# Shaping a nanobody against a stress-response A/B barrel protein

The starting design was a 113-residue nanobody set against a largely helical face of its target, a stress-response A/B barrel domain-containing protein from Pentapetalae. All structures and outcomes described here were computed, not measured.

Target sequence: MEEAKGVVKHVLLAKFKEGTAQDQIDQLIKDYANLVNLIEPMKSFQWGKNVSIENLHQDFTHIFESTFESTEGVAEYVAHPAHVEYANLFLANLEKVLVIDYKPTTKVSNNQNDTTDRLQTLSSLYNCRISCKALEFIFTITSSFKAADVCVPKPTESLIFKSCSASSKSPMASS

Starting nanobody: QVQLQESGGGLVQAGGSLRLSCAASGNDSDLGAFGWYRQAPGKEREFVAAIFTNGSAAYADSVKGRFTISRDNAKNTVYLQMNSLKPEDTAVYYCASGLGLYWGQGTQVTVSS

Computed backbone of the complex, before any changes:
């Protein structure tokens, strides 16, 4: 009866500026985690260092994940004064950053969703390996290069729709 | 465990000033970020200010320019200097640690017109 409420994952990949002291990084991470208790829509926080071995990580060293109950919650978080001030502080210490917000697919699982161009869009994207190099830059959170393998539809891949064109007719179920 | 004790509230005329204090007892390494919140009768608790471990501070728009949050790490104490007070600032003010569910009991601020 109850649908699972929407969940929005806020994913931030970071590389700190060269020479940033480890204790400075630790303090930044502690303050990031503390936002959970200062900003009501932010429901959870976890982070880790990149342990990828496939050299597709674009030199990002850290990943930070936060959970929200809705896109409205993310908007409230982004505008929250504590977040605004923290983001200025945090970003000033980064060489680069990539942020992706996505809704995990929970369960609408009939494959008869909007059929207008679903079949072709999904398959076309995955048959365009050469064109998917630009998408590799966007897909850093998947950590795997095989763009054909990664182009199976996930909510986090919203930008790949238009960059590849190839023959294909239908979305593939799991293979 | 961390305990928070607010003090410094009281009655003040509009345009006046008060300084609130929040003393933390417990483990110093757990002081992290702090926040001040307030709740007026019949309203939801609202964010007022926060201070991070490096001293950077954030403020709600309604208090920016009038309130200043600061911290004294040697005393494990966070302060809220409230200037140019308005009747709309009347509320119970709470200190909160960013490290968990620690909230103080609150201190009443009443601003008479």
């Amino acid at each position: 009866m109850e649908e699972a409420k929407g969940v929005v994952k806020h994913v931030l990949l970071a590389k700190f500026k060269e020479g940033t002291a480890q204790d400075q990084i630790d303090q930044l991470i502690k303050d990031y985690a503390n936002l959970v208790n200062l900003i009501e829509p932010m429901k959870s926080f976890q982070w880790g260092k990149n342990v990828s071995i496939e050299n597709l990580h674009q030199d990002f060293t850290h990943i930070f994940e936060s959970t929200f109950e809705s896109t409205e919650g993310v908007a409230e978080y982004v505008a929250h004064p504590a977040h605004v001030e923290y983001a200025n502080l945090f970003l000033a210490n980064l060489e680069k950053v990539l942020v992706i917000d996505y809704k995990p697919t929970t369960k609408v699982s009939n494959n008869q969703n909007d059929t207008t161009d679903r079949l072709q869009t999904l398959s076309s994207l995955y048959n365009c390996r050469i064109s998917c190099k630009a998408l590799e830059f966007i897909f850093t959170i998947t950590s795997s290069f095989k763009a054909a393998d990664v182009c199976v539809p996930k909510p986090t891949e919203s930008l790949i729709f238009k960059s590849c064109s190839a023959s294909s007719k239908s979305p593939m179920a799991s293979s | 465990q961390v305990q928070l004790q607010e003090s410094g509230g009281g009655l003040v005329q509009a345009g006046g000033s008060l300084r609130l204090s929040c003393a933390a007892s417990g483990n110093d390494s757990d002081l992290g970020a702090f926040g001040w919140y307030r709740q007026a009768p019949g309203k939801e608790r609202e964010f007022v200010a926060a201070i991070f471990t490096n001293g950077s501070a954030a403020y709600a728009d309604s208090v920016k320019g009038r309130f200043t949050i600061s911290r004294d790490n040697a005393k494990n104490t966070v302060y809220l200097q409230m200037n140019s007070l308005k009747p709309e600032d009347t509320a119970v003010y709470y200190c909160a640690s960013g490290l968990g569910l620690y909230w103080g009991q609150g201190t009443q601020v009443t601003v008479s017109s």

Numbering runs sequentially along each chain, not by an antibody scheme. The nanobody's CDR2 loop made many of the contacts, with F52 lying across two target helices and T53 hydrogen-bonding to target Q27 and D31. A33 in CDR1 met target N34, and the G98 backbone in CDR3 bonded to target N37. From the framework, Y37 bonded to the backbone of target L38, while F47 covered target H80, P81 and A82.

Every change was made in the nanobody, and each mutant was compared with the parent sequence, meaning the best design up to that point.

## 1. T53S/S56A

In CDR2, T53 bonded to target Q27 and D31, and S56 rested against target E85. The mutant was predicted to bind more weakly than its parent and could not be placed reliably. Losing the threonine methyl or the serine hydroxyl may have loosened the loop's fit.

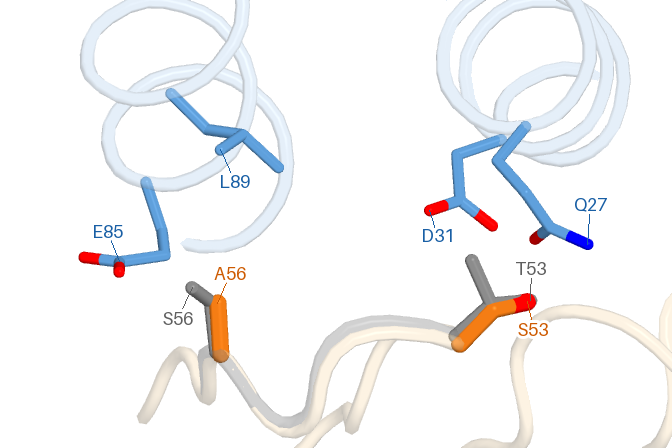
T53S/S56A on the parent's pose, with old side chains gray, new ones orange, and target Q27, D31, E85 and L89 blue. These views use one predicted model apiece and draw its polar contacts as dashes; the text goes by what most predictions agree on, which may be fewer bonds.

## 2. F52L/T53R

The F52 ring touched target D31, L35, A82, E85 and Y86, next to the hydrogen bonds of T53. These changes pushed predicted binding downward, leaving the pose uncertain. Leucine may have underfilled the ring's space, or arginine may have been too long despite complementing the charge of target D31.

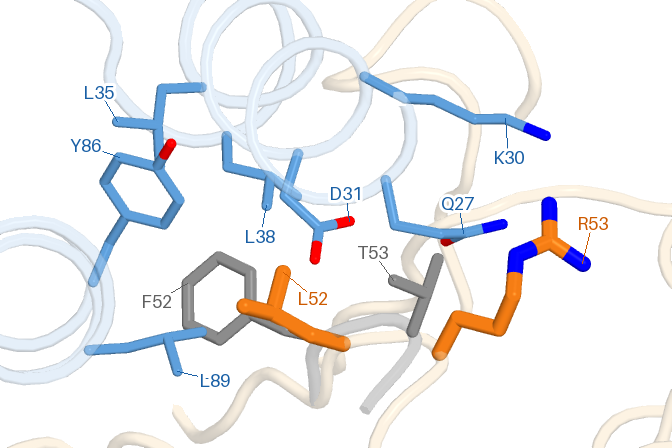
F52L/T53R on the parent's pose, near target Q27, K30, D31, L35, L38, Y86 and L89.

## 3. Y59W/L99F

Y59 in CDR2 grazed target P81, and L99 in CDR3 brushed target K30, N34 and N37. Computed binding decreased, and no dependable pose emerged. Both changes added aromatic bulk, but neither could be blamed individually.

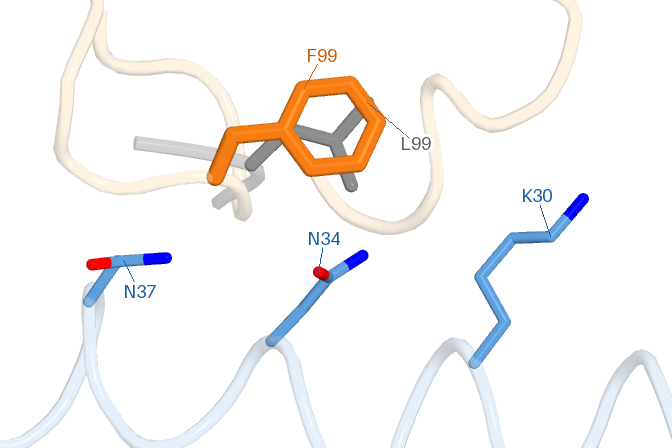
L99F beside target K30, N34 and N37.

## 4. S56E

Small, neutral S56 sat against target E85. The mutant was predicted to be a looser binder, with no settled orientation. A longer, negative side chain was probably unwelcome beside another glutamate.

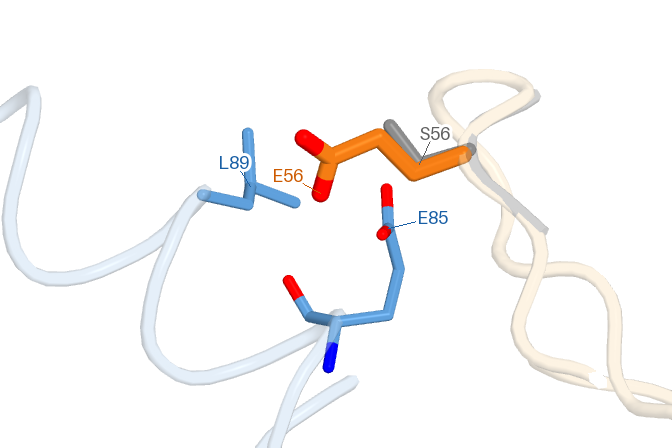
S56E on the parent's pose, near target E85 and L89.

## 5. N54G

N54 in CDR2 leaned on target L89. Once glycine was introduced, the nanobody was predicted to bind far more tightly, and this mutant became the parent sequence. G54 only skimmed target Q27 and D31, but the G98 backbone gained a hydrogen bond to target N34. Glycine allows backbone angles that strain other residues, so it may have let the whole nanobody seat better.

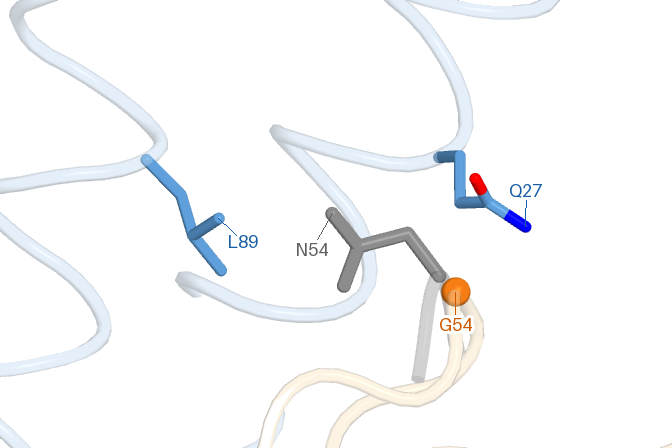
N54G beside target Q27 and L89.

## 6. F52N/Y59W

F52 now reached target L89 as well as its earlier partners, while Y59 still grazed target P81. Against the parent sequence, modelled binding was far weaker and the pose unreliable. A small amide was probably a poor substitute for the ring, though Y59W may have contributed.

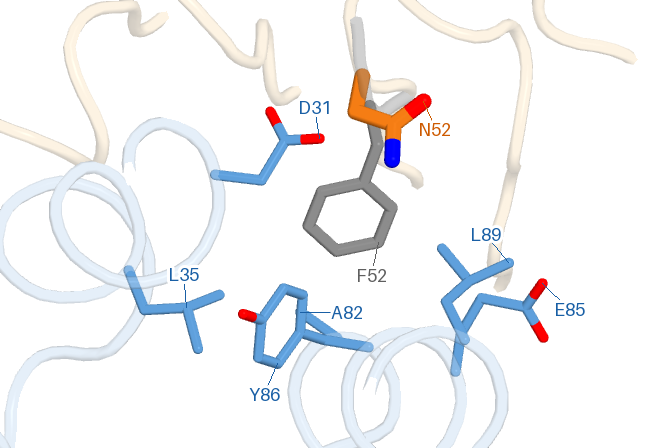
F52N on the parent's pose, among target D31, L35, A82, E85, Y86 and L89.

## 7. T53N

T53 fitted against target Q27 and D31 and bonded to both. Asparagine drove predicted binding sharply downward. N53 touched both residues and bonded to D31, but lost the Q27 bond and its backbone bond to D31. Although S56 gained a bond to target E85, the backbones of A33 and G98 lost theirs to target N34. Threonine's branched shape probably helped align the wider interface.

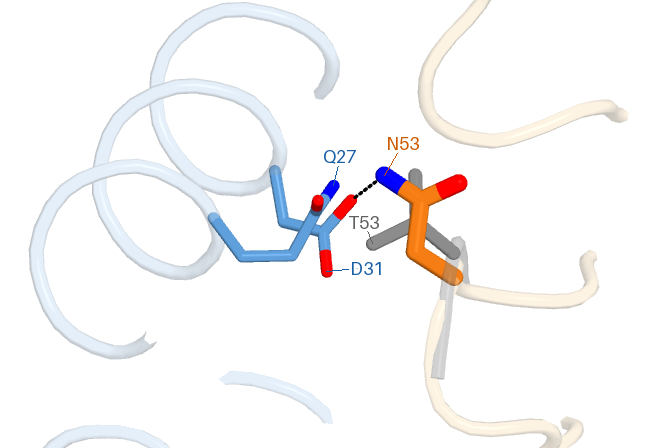
T53N beside target Q27 and D31.

## 8. G32D/S56W

G32 in CDR1 lay lightly against target K30 and N34, and S56 touched target E85 and L89. Computed binding fell steeply, and the mutant could not be positioned with confidence. Either site may have lacked room for a larger residue.

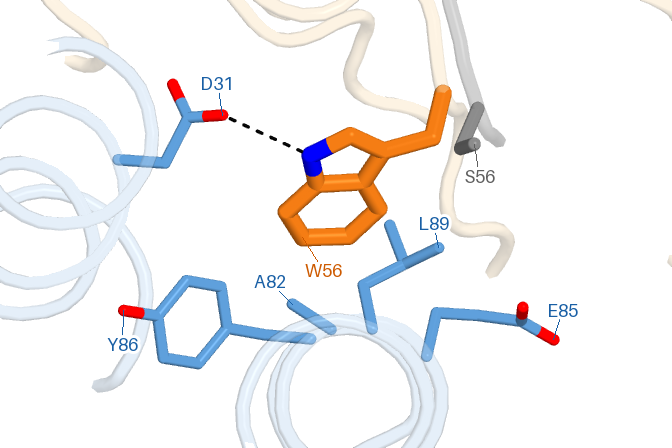
S56W near target D31, A82, E85, Y86 and L89.

## 9. L31M/Y102M

Neither L31 in CDR1 nor Y102 in CDR3 made lasting contact with the target. The mutant was predicted to bind more tightly and became the parent sequence, retaining N54G. Neither methionine engaged the target steadily, so the contacts did not explain the gain.

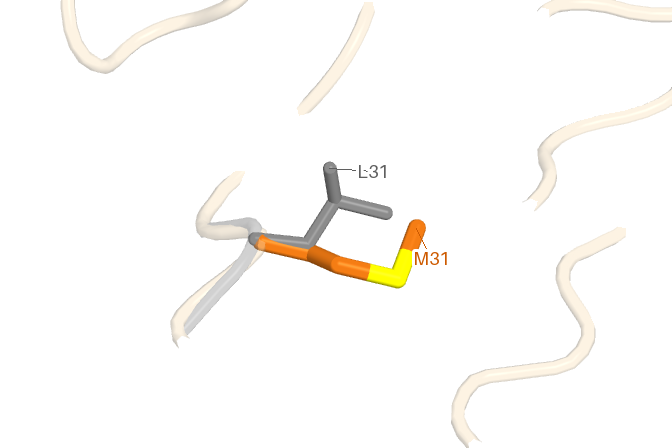
L31M, with no target residue close enough to be drawn.

## 10. S97L

S97 in CDR3 made glancing contact with target N37 and L38. With leucine introduced, the nanobody became a much weaker binder in the prediction, with no trustworthy pose. The larger side chain may have disturbed the neighboring G98 backbone.

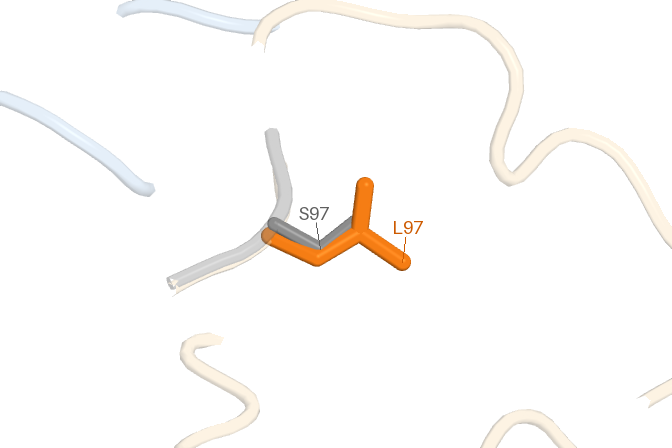
S97L on the parent's pose, with no target residue close enough to be drawn.

## 11. T53N

This change recurred in the newer parent, where T53 bonded to target Q27 and D31 and also touched target K30. Predicted binding was again far weaker. N53 kept its bonds to D31 but lost the Q27 bond and the close fit against K30 and D31. The bond from G98 to target N34 vanished again, reinforcing the idea that threonine's shape mattered beyond its own contacts.

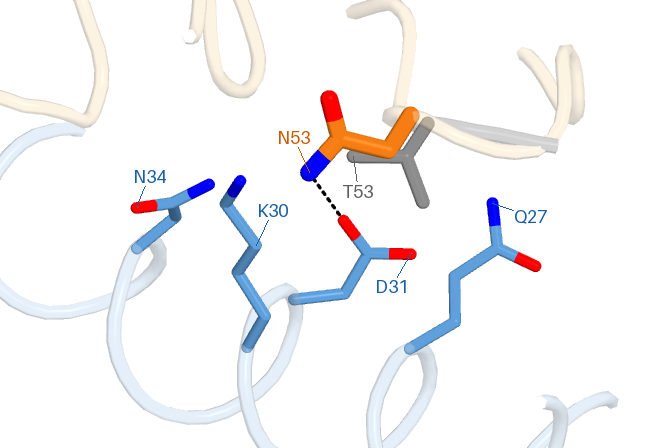
T53N near target Q27, K30, D31 and N34.

## 12. A33S/G100L

A33 nestled against target N34 and bonded to it through the backbone, while G100 in CDR3 skimmed target N37. The changes pushed modelled binding far down and left the placement unclear. An added hydroxyl may have spoiled the fit at N34, or leucine may have restricted CDR3.

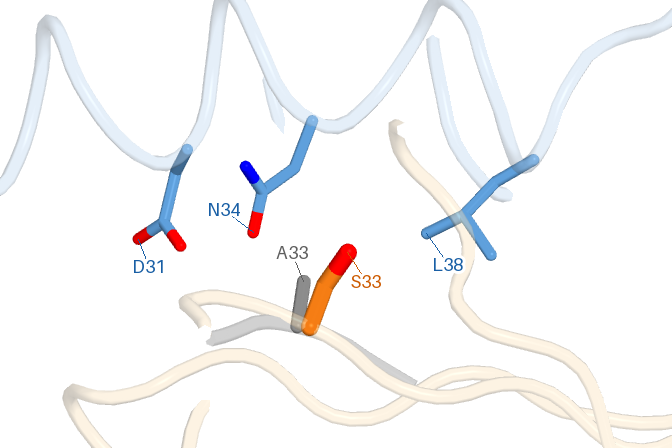
A33S on the parent's pose, near target D31, N34 and L38.

## 13. A58L

The methyl group of A58 in CDR2 rested on target E85. Computed binding showed a large decrease, with no reliable pose. Leucine probably needed more room than the target helix allowed.

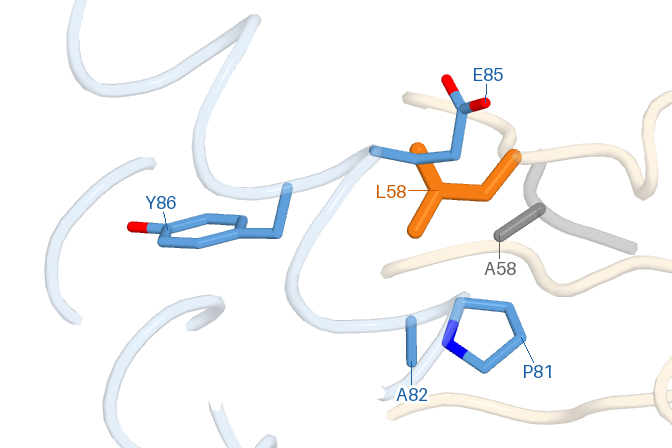
A58L near target P81, A82, E85 and Y86.

## 14. L99Q/L101S

In CDR3, L99 brushed target N34 and N37, and L101 had no stable target contact. The mutant was predicted to bind more tightly and became the parent sequence, keeping the earlier gains. Q99 formed a hydrogen bond to target N34, while S101 still had no steady partner. An amide plausibly suited this polar patch better than leucine, although the two changes were not separated.

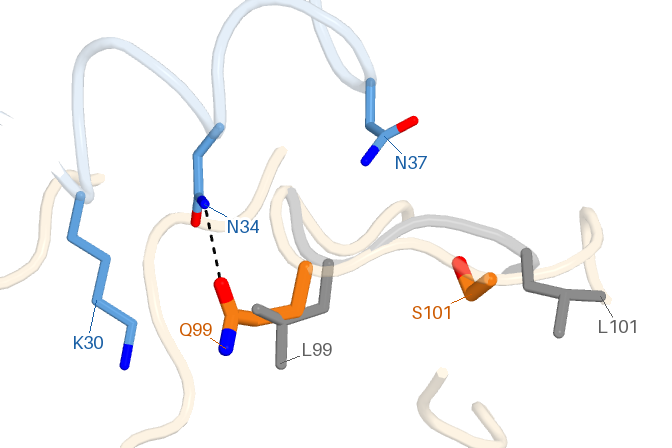
L99Q/L101S with target K30, N34 and N37.

## 15. D30W/G54Y

D30 in CDR1 held target K30 through a salt bridge and a backbone hydrogen bond, while G54 skimmed target Q27 and D31. Once both were replaced, the nanobody was expected to bind far more weakly. W30 found no steady partner. Y54 bonded to the backbone of target Q24 and touched target Q24, Q27, L28 and L89, but T53 lost its close fit with target Q27 and A33 its bond to target N34. The new contacts apparently could not repay these losses and that of the salt bridge.

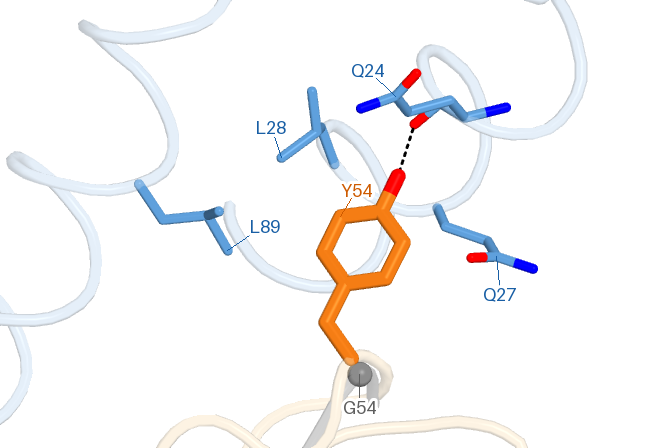
G54Y among target Q24, Q27, L28 and L89.

## 16. G54N/Q99L

These changes restored two starting residues, replacing G54 near target Q27 and D31, and Q99, which bonded to target N34. Predicted binding was far weaker than the parent's. N54 grazed target L89, and L99 lay against target K30 with no bond to N34. The same T53 and A33 contacts disappeared as in the previous mutant, suggesting that a side chain at position 54 unsettled the fit.

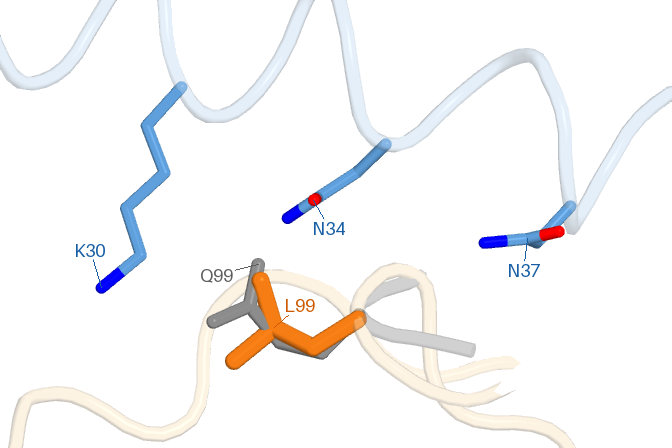
Q99L beside target K30, N34 and N37.

## 17. F52Y

F52 was surrounded by target D31, L35, A82, E85, Y86 and L89. Adding one hydroxyl sent predicted binding steeply downward and left the pose in doubt. This partly hydrophobic site seemed closely matched to phenylalanine, with little tolerance for a different shape or a polar tip.

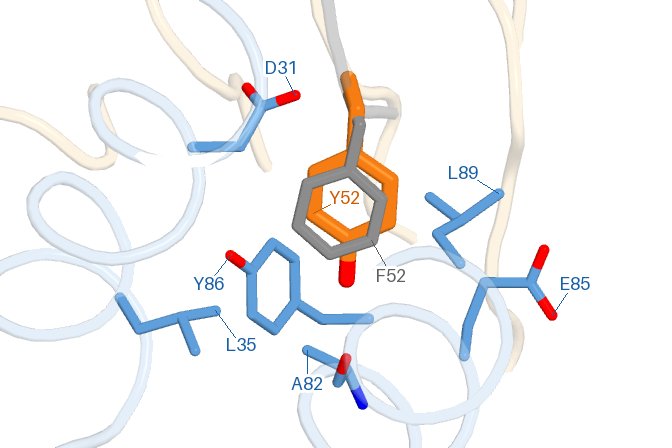
F52Y on the parent's pose, among target D31, L35, A82, E85, Y86 and L89.

## 18. S97E/G100M

S97 grazed target N37 and L38, and G100 grazed target N37. Computed binding decreased greatly. The E97 backbone bonded to N37 and M100 still brushed it, but A33 lost its hold on target N34 and D30 its close fit against target K30. Added bulk in CDR3 may have shifted CDR1 away from the helix.

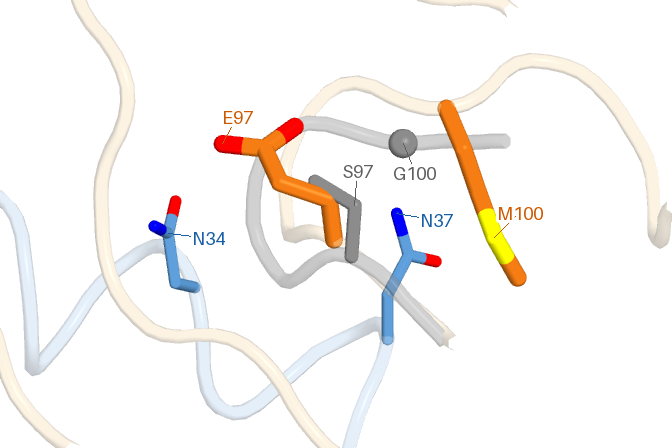
S97E/G100M near target N34 and N37.

## What the target wants from a binder

The best design was mutant 14, carrying L31M/N54G/L99Q/L101S/Y102M. Its interface was modelled with confidence, and it was predicted to bind far better than the starting design.

Final nanobody: QVQLQESGGGLVQAGGSLRLSCAASGNDSDMGAFGWYRQAPGKEREFVAAIFTGGSAAYADSVKGRFTISRDNAKNTVYLQMNSLKPEDTAVYYCASGQGSMWGQGTQVTVSS

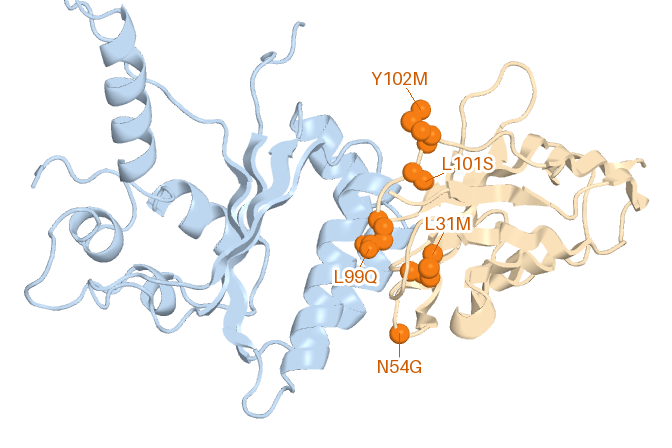
The final complex, with the target pale blue, the nanobody pale orange and changed side chains as orange spheres.

The predictions favored a CDR2 with phenylalanine at 52 between the target helices, threonine at 53 bonding to target D31, and glycine at 54. Small, uncharged residues at 56 and 58 suited the surface around target E85.

The favored design also bonded to target N34 through the A33 and G98 backbones and an amide at 99, and paired an acidic D30 with target K30. Framework Y37 and F47 supplied aromatic contacts with target L38 and H80 to A82, although neither was varied.

The predictions disfavored replacing F52 or T53, even with similar residues, placing an acid at 56, and adding bulk at 58 or 97. Larger residues at 32, 33 and 100 also fared poorly, though only in paired changes. Extra contacts were generally a poor bargain when they cost the backbone bonds to target N34.